User: The target is odorant binding protein 23 from Cucujiformia, possibly just one domain of it: MKYFPHLCLCLIFFELSEAAMSEAQLKAAVKLVRNMCQPKSKATNEDIEKMHHGDWNIDRTAMCYMHCALNSNKLITKENVFNRDYAITLAEKNLPTALKTASIEAANLCKDSAKTLDDKCVAAYEISKCLYESNPEKYFLP
The starting minibinder is: QSEDFLDAVIDVLRPLIEPLKEKEDDDDDGDDEEAHLLRELLQVLLDEVDEAKEDGGSDETREEIQAAFDALLRFYRQFLQ

Structure prediction before any mutation:
């Protein structure tokens, strides 16, 4: 009898794990978004790599790239505000377990991070920079 | 066998393009922007598959295509709901 309740708990956690994307699927989806958004914005590879390494001194083209990336997942609204609630919904539904908690924490920390609401590219930059700075090791945006 | 896989990806994804184009044109509100973005992601993947067929893509390229295919089908199903 002691082992059966333990098995039920394992099955519950296993079912939650099966709903998430694999890390390979997430990496592939991120690459698709980059391949869609980079030509539209003319962002350089250098600026994209700078953001991943914590250097946010980038050109405006990379800010517009980040807008395309956030917009493709409905993470930035037409009012240029970070859609924190939807970000949490996507994280719970799709993200691999290793990224889920950190991403939800970052979303909550960054709920008001967009300050330049009359410029969609600068607003996206402000959101993305906040998400990176909240947890650089778990940052996975394109 | 790998050519059969790439052909199967094309056969599943290409028919999804036209319904998404109809959603883009059907209403200026709501789903038209999401349908447009999803169609663009599908086209990016279809272009990568076509390149892989022409270049004799590596096993690593085919594994990346499989992962991208699974992710896009997941997004498409979520869009329909």
């Amino acid at each position: 009898m002691k082992y059966f309740p333990h098995l039920c708990l394992c099955l519950i956690f296993f079912e939650l794990s099966e709903a998430a994307m694999s890390e390979a699927q997430l990496k592939a989806a991120v690459k698709l978004v980059r391949n869609m958004c980079q030509p539209k914005s003319k962002a350089t590879n250098e600026d994209i790599e700078k953001m991943h390494h914590g250097d946010w001194n980038i050109d405006r083209t990379a800010m517009c790239y980040m807008h395309c990336a956030l917009n493709s997942n409905k993470l930035i609204t037409k009012e240029n505000v970070f859609n924190r609630d939807y970000a949490i919904t996507l994280a719970e539904k799709n993200l691999p377990t290793a990224l889920k908690t950190a991403s939800i924490e970052a979303a909550n920390l960054c709920k008001d991070s967009a300050k330049t609401l009359d410029d969609k590219c600068v607003a996206a930059y402000e959101i993305s920079k906040c998400l990176y700075e909240s947890n650089p090791e778990k940052y996975f945006l394109p | 066998q790998s050519e059969d896989f790439l052909d199967a990806v094309i056969d599943v994804l290409r028919p999804l393009i036209e319904p998404l184009k109809e959603k883009e044109d059907d209403d200026d509100d709501g789903d038209d922007e999401e349908a447009h973005l999803l169609r663009e992601l599908l086209q990016v993947l279809l272009d990568e598959v076509d390149e892989a067929k022409e270049d004799g893509g590596s096993d690593e390229t085919r594994e990346e295509i499989q992962a991208a295919f699974d992710a896009l089908l997941r997004f498409y199903r979520q869009f329909l709901q």
Where do they meet?

Model: Binder helices 2 and 3 cover a hydrophobic patch formed by the target's M21, A29, L32, V33 and M36. Around it lie polar target residues, including K31, N35, K40, K74, K93 and N94. All structures and outcomes here are computed predictions, untested by experiment.

User: Taking that binder as the parent, what do its mutations A68F and Q81Y do?

Model: A68, in helix 3, rests on the target's L32, while the terminal Q81 grazes target K93. The mutant is predicted to bind far worse, with no reliable pose. A phenyl ring may not fit against L32, though Q81Y could contribute.

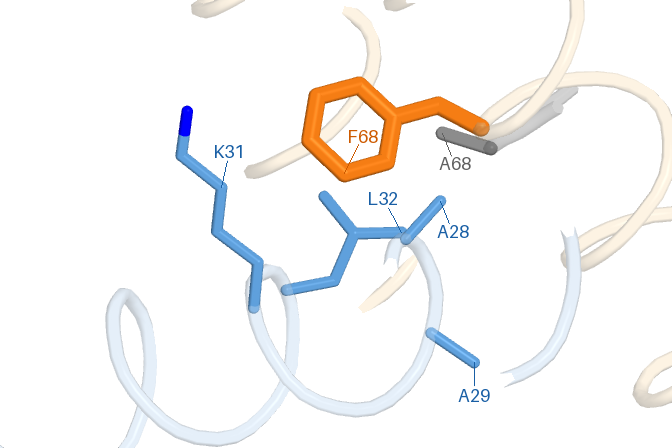
A68F on the parent's pose near target A28, A29, K31 and L32, with the old side chain gray, the new orange and the target blue. These views use one predicted model apiece and draw its polar contacts as dashes; only those that persist from model to model count as bonds in the text.

User: What about K23A with E48K?

Model: K23, in helix 1, has no stable target contact; E48, in helix 2, hydrogen-bonds to target N35. The pair is computed to be strongly unfavorable, and the pose becomes uncertain. E48K is the likelier cause, since lysine cannot accept that hydrogen bond and brings positive charge near target K31.

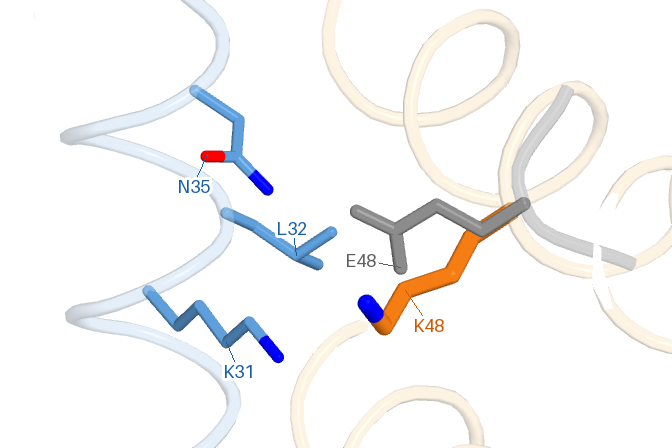
E48K on the parent's pose, with target K31, L32 and N35.

User: And D29G with D55N?

Model: Neither D29, in a loop, nor D55, in helix 2, steadily touches the target. This mutant is predicted to bind better and becomes the parent. The new residues make no lasting contact either, although binder R74 now meets target E18. Trimming the binder's negative charge might help, but the contacts offer no clear explanation.

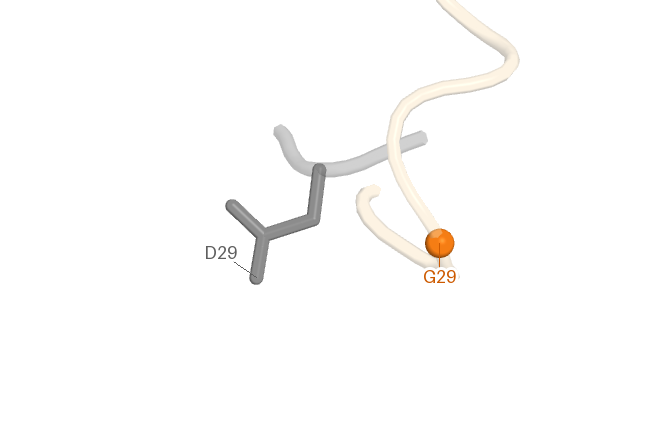
D29G, with no target residue close enough to draw.

User: How do E34W and L41W fare?

Model: In helix 2, E34 forms a salt bridge with target K74, and L41 sits on target L32, V33 and M36. The mutations are expected to reduce affinity sharply. W34 lies against N73, K74 and Y86 without a salt bridge, and W41 leaves L32 while reaching S72 and N73. Binder L72 also loses L32, so the bulky rings may disrupt the central packing.

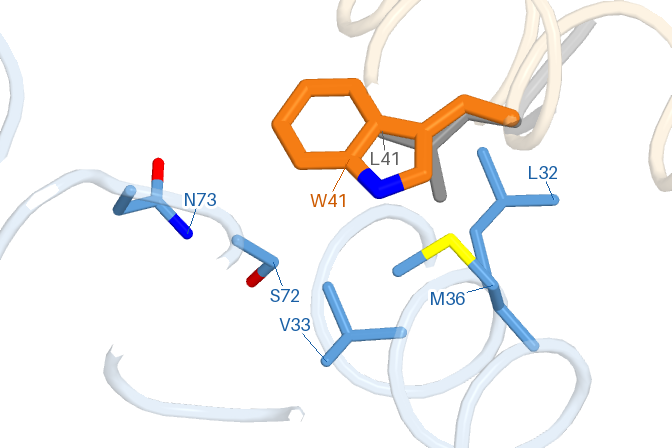
L41W, with target L32, V33, M36, S72 and N73.

User: What happens with A71I and F75H?

Model: In helix 3, A71 skims target M21, Q25 and A29, and F75 lies on M21 and A29. The result is far inferior by the score. I71 presses on M21 and Q25, but H75 holds no steady contact, and binder L41 loses target V33. Histidine may be too polar for this spot, or isoleucine may wedge the helix away.

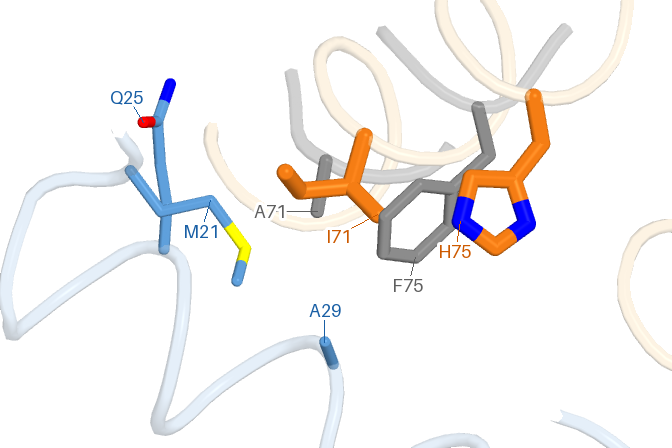
A71I and F75H, with target M21, Q25 and A29.

User: And shortening two side chains, with E34D and Q78D?

Model: E34 leans on and pairs with target K74; Q78, in helix 3, leans on target K93 and hydrogen-bonds to N94. The change is predicted to diminish binding greatly. D34 keeps its salt bridge, and D78 pairs with K93 while retaining N94. However, both lose their packing, the pose shifts, and binder L45 and L72 leave target L32. The extra salt bridge apparently cannot make up for that.

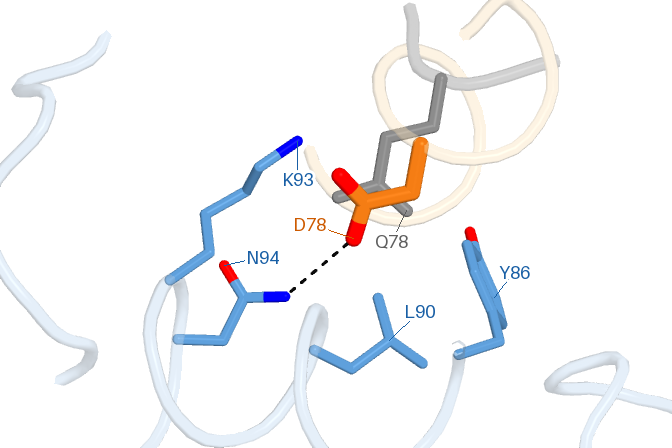
Q78D, with target Y86, L90, K93 and N94.

User: What do E40R and A67E do?

Model: E40, in helix 2, touches target M36 and pairs with K40; A67, in helix 3, sits against target A24. Together they are computed to be highly unfavorable, leaving no dependable pose. Arginine probably repels K40, and glutamate may crowd A24.

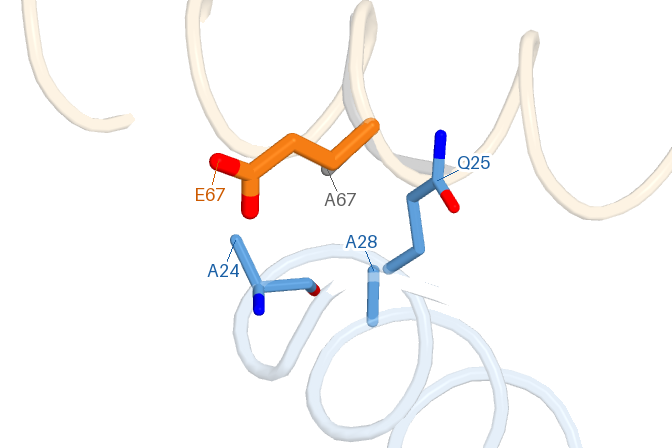
A67E on the parent's pose, with target A24, Q25 and A28.

User: How about V44R with E48R?

Model: V44, in helix 2, contacts target L32, N35 and M36, beside E48's hydrogen bond to N35. Predicted binding is much worse, and the binder finds no convincing placement. Likely problems are a charge on the hydrophobic patch and the loss of a hydrogen-bond acceptor.

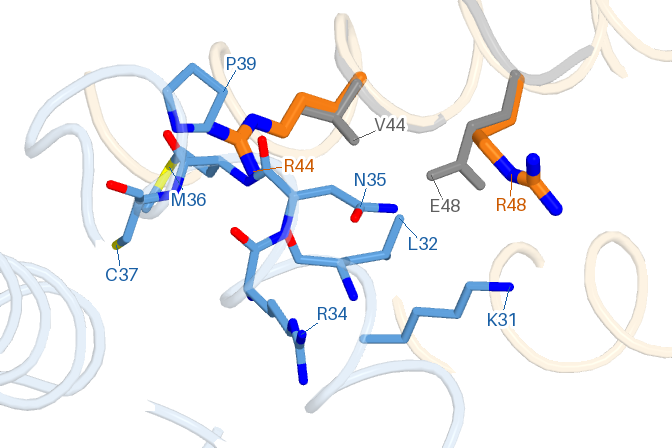
V44R and E48R on the parent's pose, near target K31, L32, N35 and M36.

User: And V44A with E48Y?

Model: These replace the same valine on the patch and the same partner of target N35. The mutant is expected to reduce affinity severely, again without a trustworthy pose. Alanine may leave a gap, and tyrosine may not reproduce glutamate's bond.

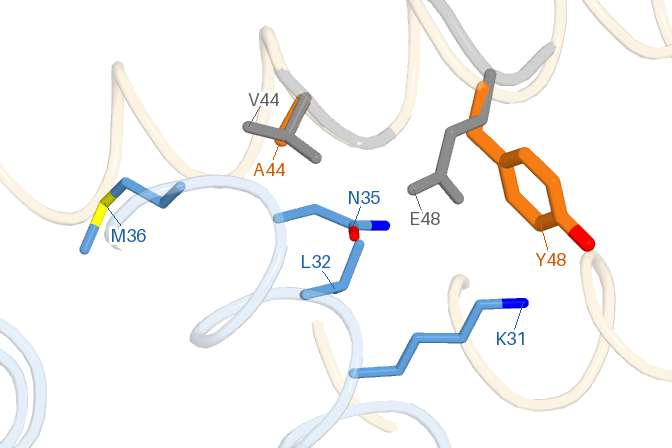
V44A and E48Y on the parent's pose, with target K31, L32, N35 and M36.

User: What comes of D31K and D47R?

Model: Both aspartates are in helix 2, without steady target contacts. The pair is predicted to boost binding and is carried forward. Neither new side chain engages the target, and binder E33 loses its hydrogen bond to target N71. The contacts do not account for the gain, though easing repulsion within the acidic binder might.

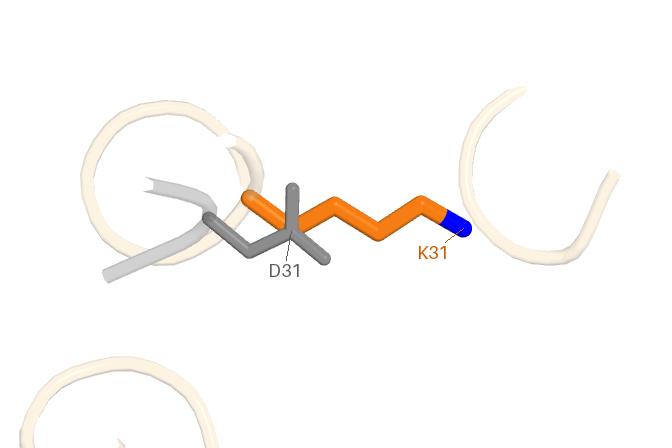
D31K, with no target residue near enough to show.

User: What about E34N and L45K?

Model: E34 pairs with target K74, and L45, also in helix 2, brushes target L32. By the score, this mutant is greatly inferior, and its pose is unresolved. Asparagine cannot form the salt bridge, and lysine puts charge beside the hydrophobic patch; either could matter.

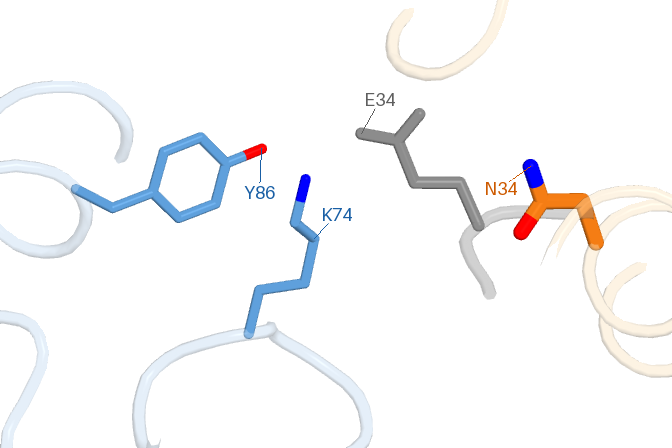
E34N on the parent's pose, with target K74 and Y86.

User: And E48N with A67W?

Model: E48 bonds to target N35, and A67 nestles against target A24. The mutant is predicted to bind much worse, with no credible pose. Asparagine may fall short of N35, while tryptophan probably needs more room than A24 leaves.

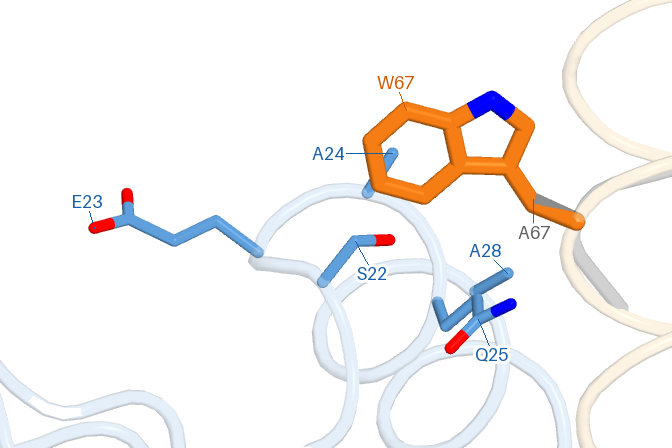
A67W on the parent's pose, near target A24, Q25 and A28.

User: How do V44I and E64Y turn out?

Model: In this parent, V44 touches target L32 and M36, and E64, in helix 3, forms a salt bridge with target K31. The combination is computed to be favorable and becomes the parent. I44 also reaches N35, Y64 lies against A28 and K31, and binder A71 settles onto target Q25. Added packing plausibly outweighs the lost salt bridge, though neither mutation can be credited alone.

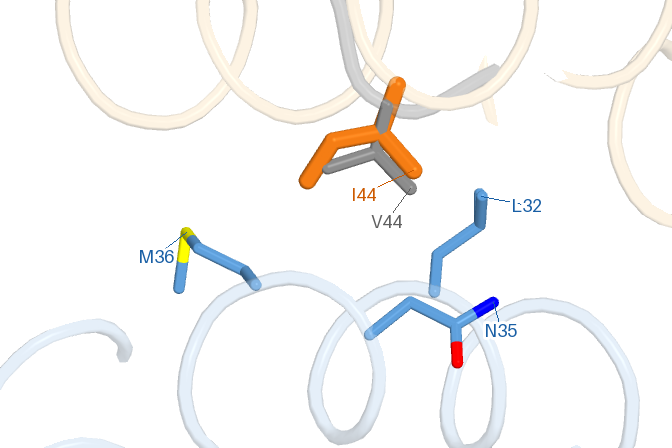
V44I, with target L32, N35 and M36.

User: What do G30D and L37F change?

Model: G30, in a loop, grazes target K74, and L37, in helix 2, rests on target M36 and S72. Predicted binding is about the same, so the parent stays. D30 makes no steady contact, while F37 keeps both partners and adds N71, suggesting there is room for a ring.

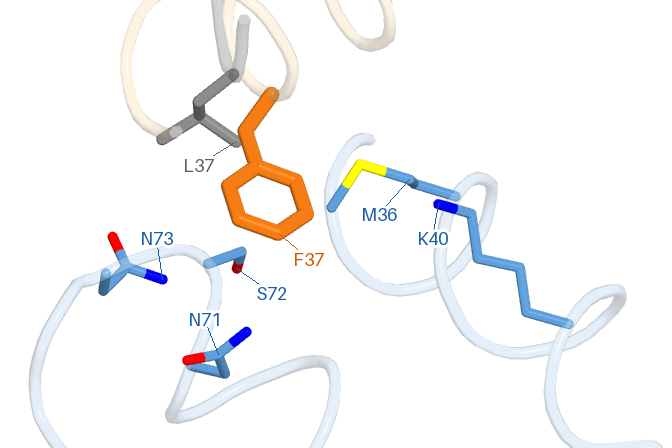
L37F, with target M36, K40, N71, S72 and N73.

User: And Q1S with Q66R?

Model: Q1, at the N-terminus, and Q66, in helix 3, have no lasting target contacts. The pair is computed to be neutral and is not kept. The replacements also stay off the target, which probably explains it.

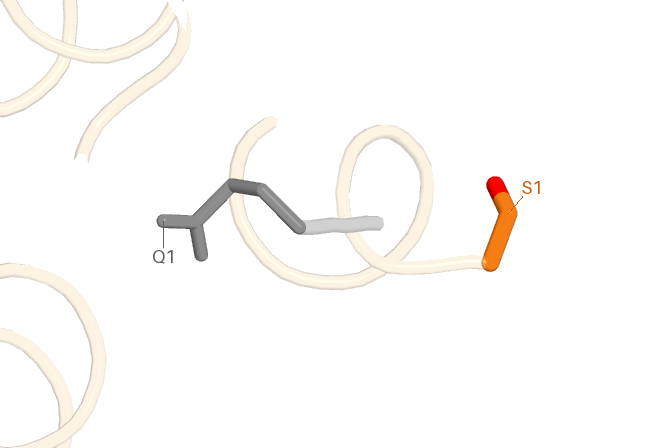
Q1S, with no target residue within drawing range.

User: What if L37F comes with T61K?

Model: L37 lies on target M36 and S72, while T61, in helix 3, has no steady partner. Expected affinity is essentially unchanged, and the parent remains. F37 again adds N71 and binder K61 stays clear, so phenylalanine seems tolerated without being an advantage.

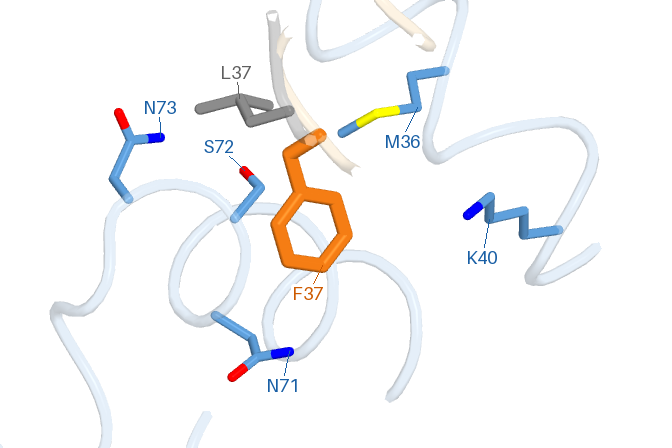
L37F from the T61K mutant, with target M36, K40, N71, S72 and N73.

User: What about E33L and A71G?

Model: E33, in helix 2, just reaches target K74, and A71 sits on target Q25. These mutations are predicted to diminish binding substantially. L33 only grazes N71, and G71 hardly meets Q25. Binder F75 loses target A29, and R74 loses its salt bridge to target E18. Glycine may loosen helix 3, though E33L could share the blame.

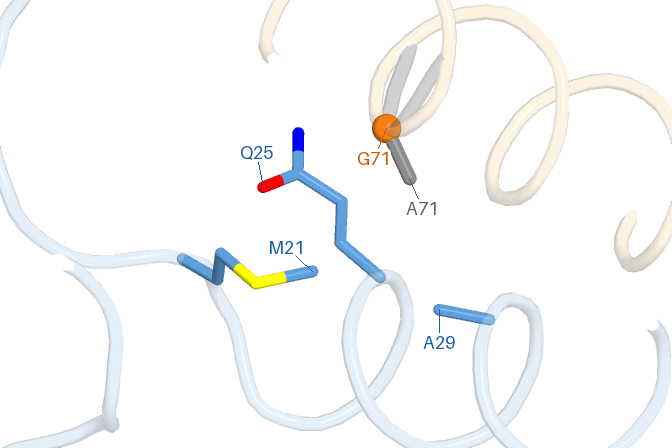
A71G, with target M21, Q25 and A29.

User: Which design is best overall, and what does this target want?

Model: The best carries D29G, D31K, V44I, D47R, D55N and E64Y. It has a confident modelled interface and is predicted to bind far better than the start.
Its sequence is: QSEDFLDAVIDVLRPLIEPLKEKEDDDDGGKDEEAHLLRELLQILLREVDEAKENGGSDETREYIQAAFDALLRFYRQFLQ

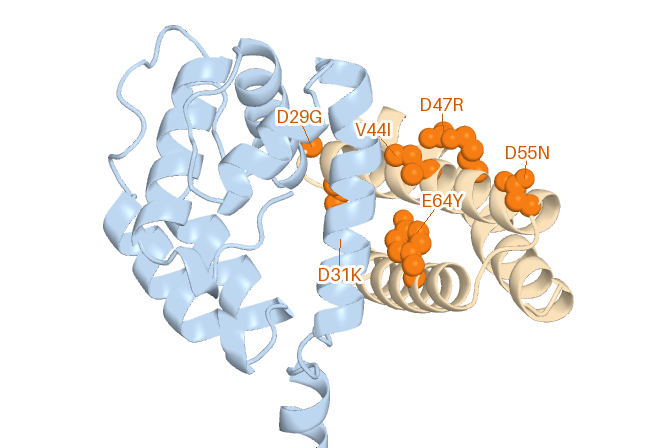
The final complex, with the target pale blue, the binder pale orange and the mutated side chains as orange spheres.

The predictions favor hydrophobic binder residues over the target's L32, V33 and M36: leucine or phenylalanine at 37, leucine at 41 and 72, and isoleucine at 44. Along helix 3, they favor Y64 against target A28 and K31, F75 on target M21 and A29, and small alanines at 67, 68 and 71.

At the rim, they favor keeping binder E40 for target K40, E48 for target N35, and R74 and Q78 for target E18, K93 and N94. Every mutant replacing E34 or E48 fares much worse, while removing aspartates away from the interface accompanies gains.

They disfavor bulk at the alanines or at 41, glycine at 71, charge on the hydrophobic patch, and positive side chains facing the target's lysines. Because every mutation comes paired with another, these single-position preferences remain inferences.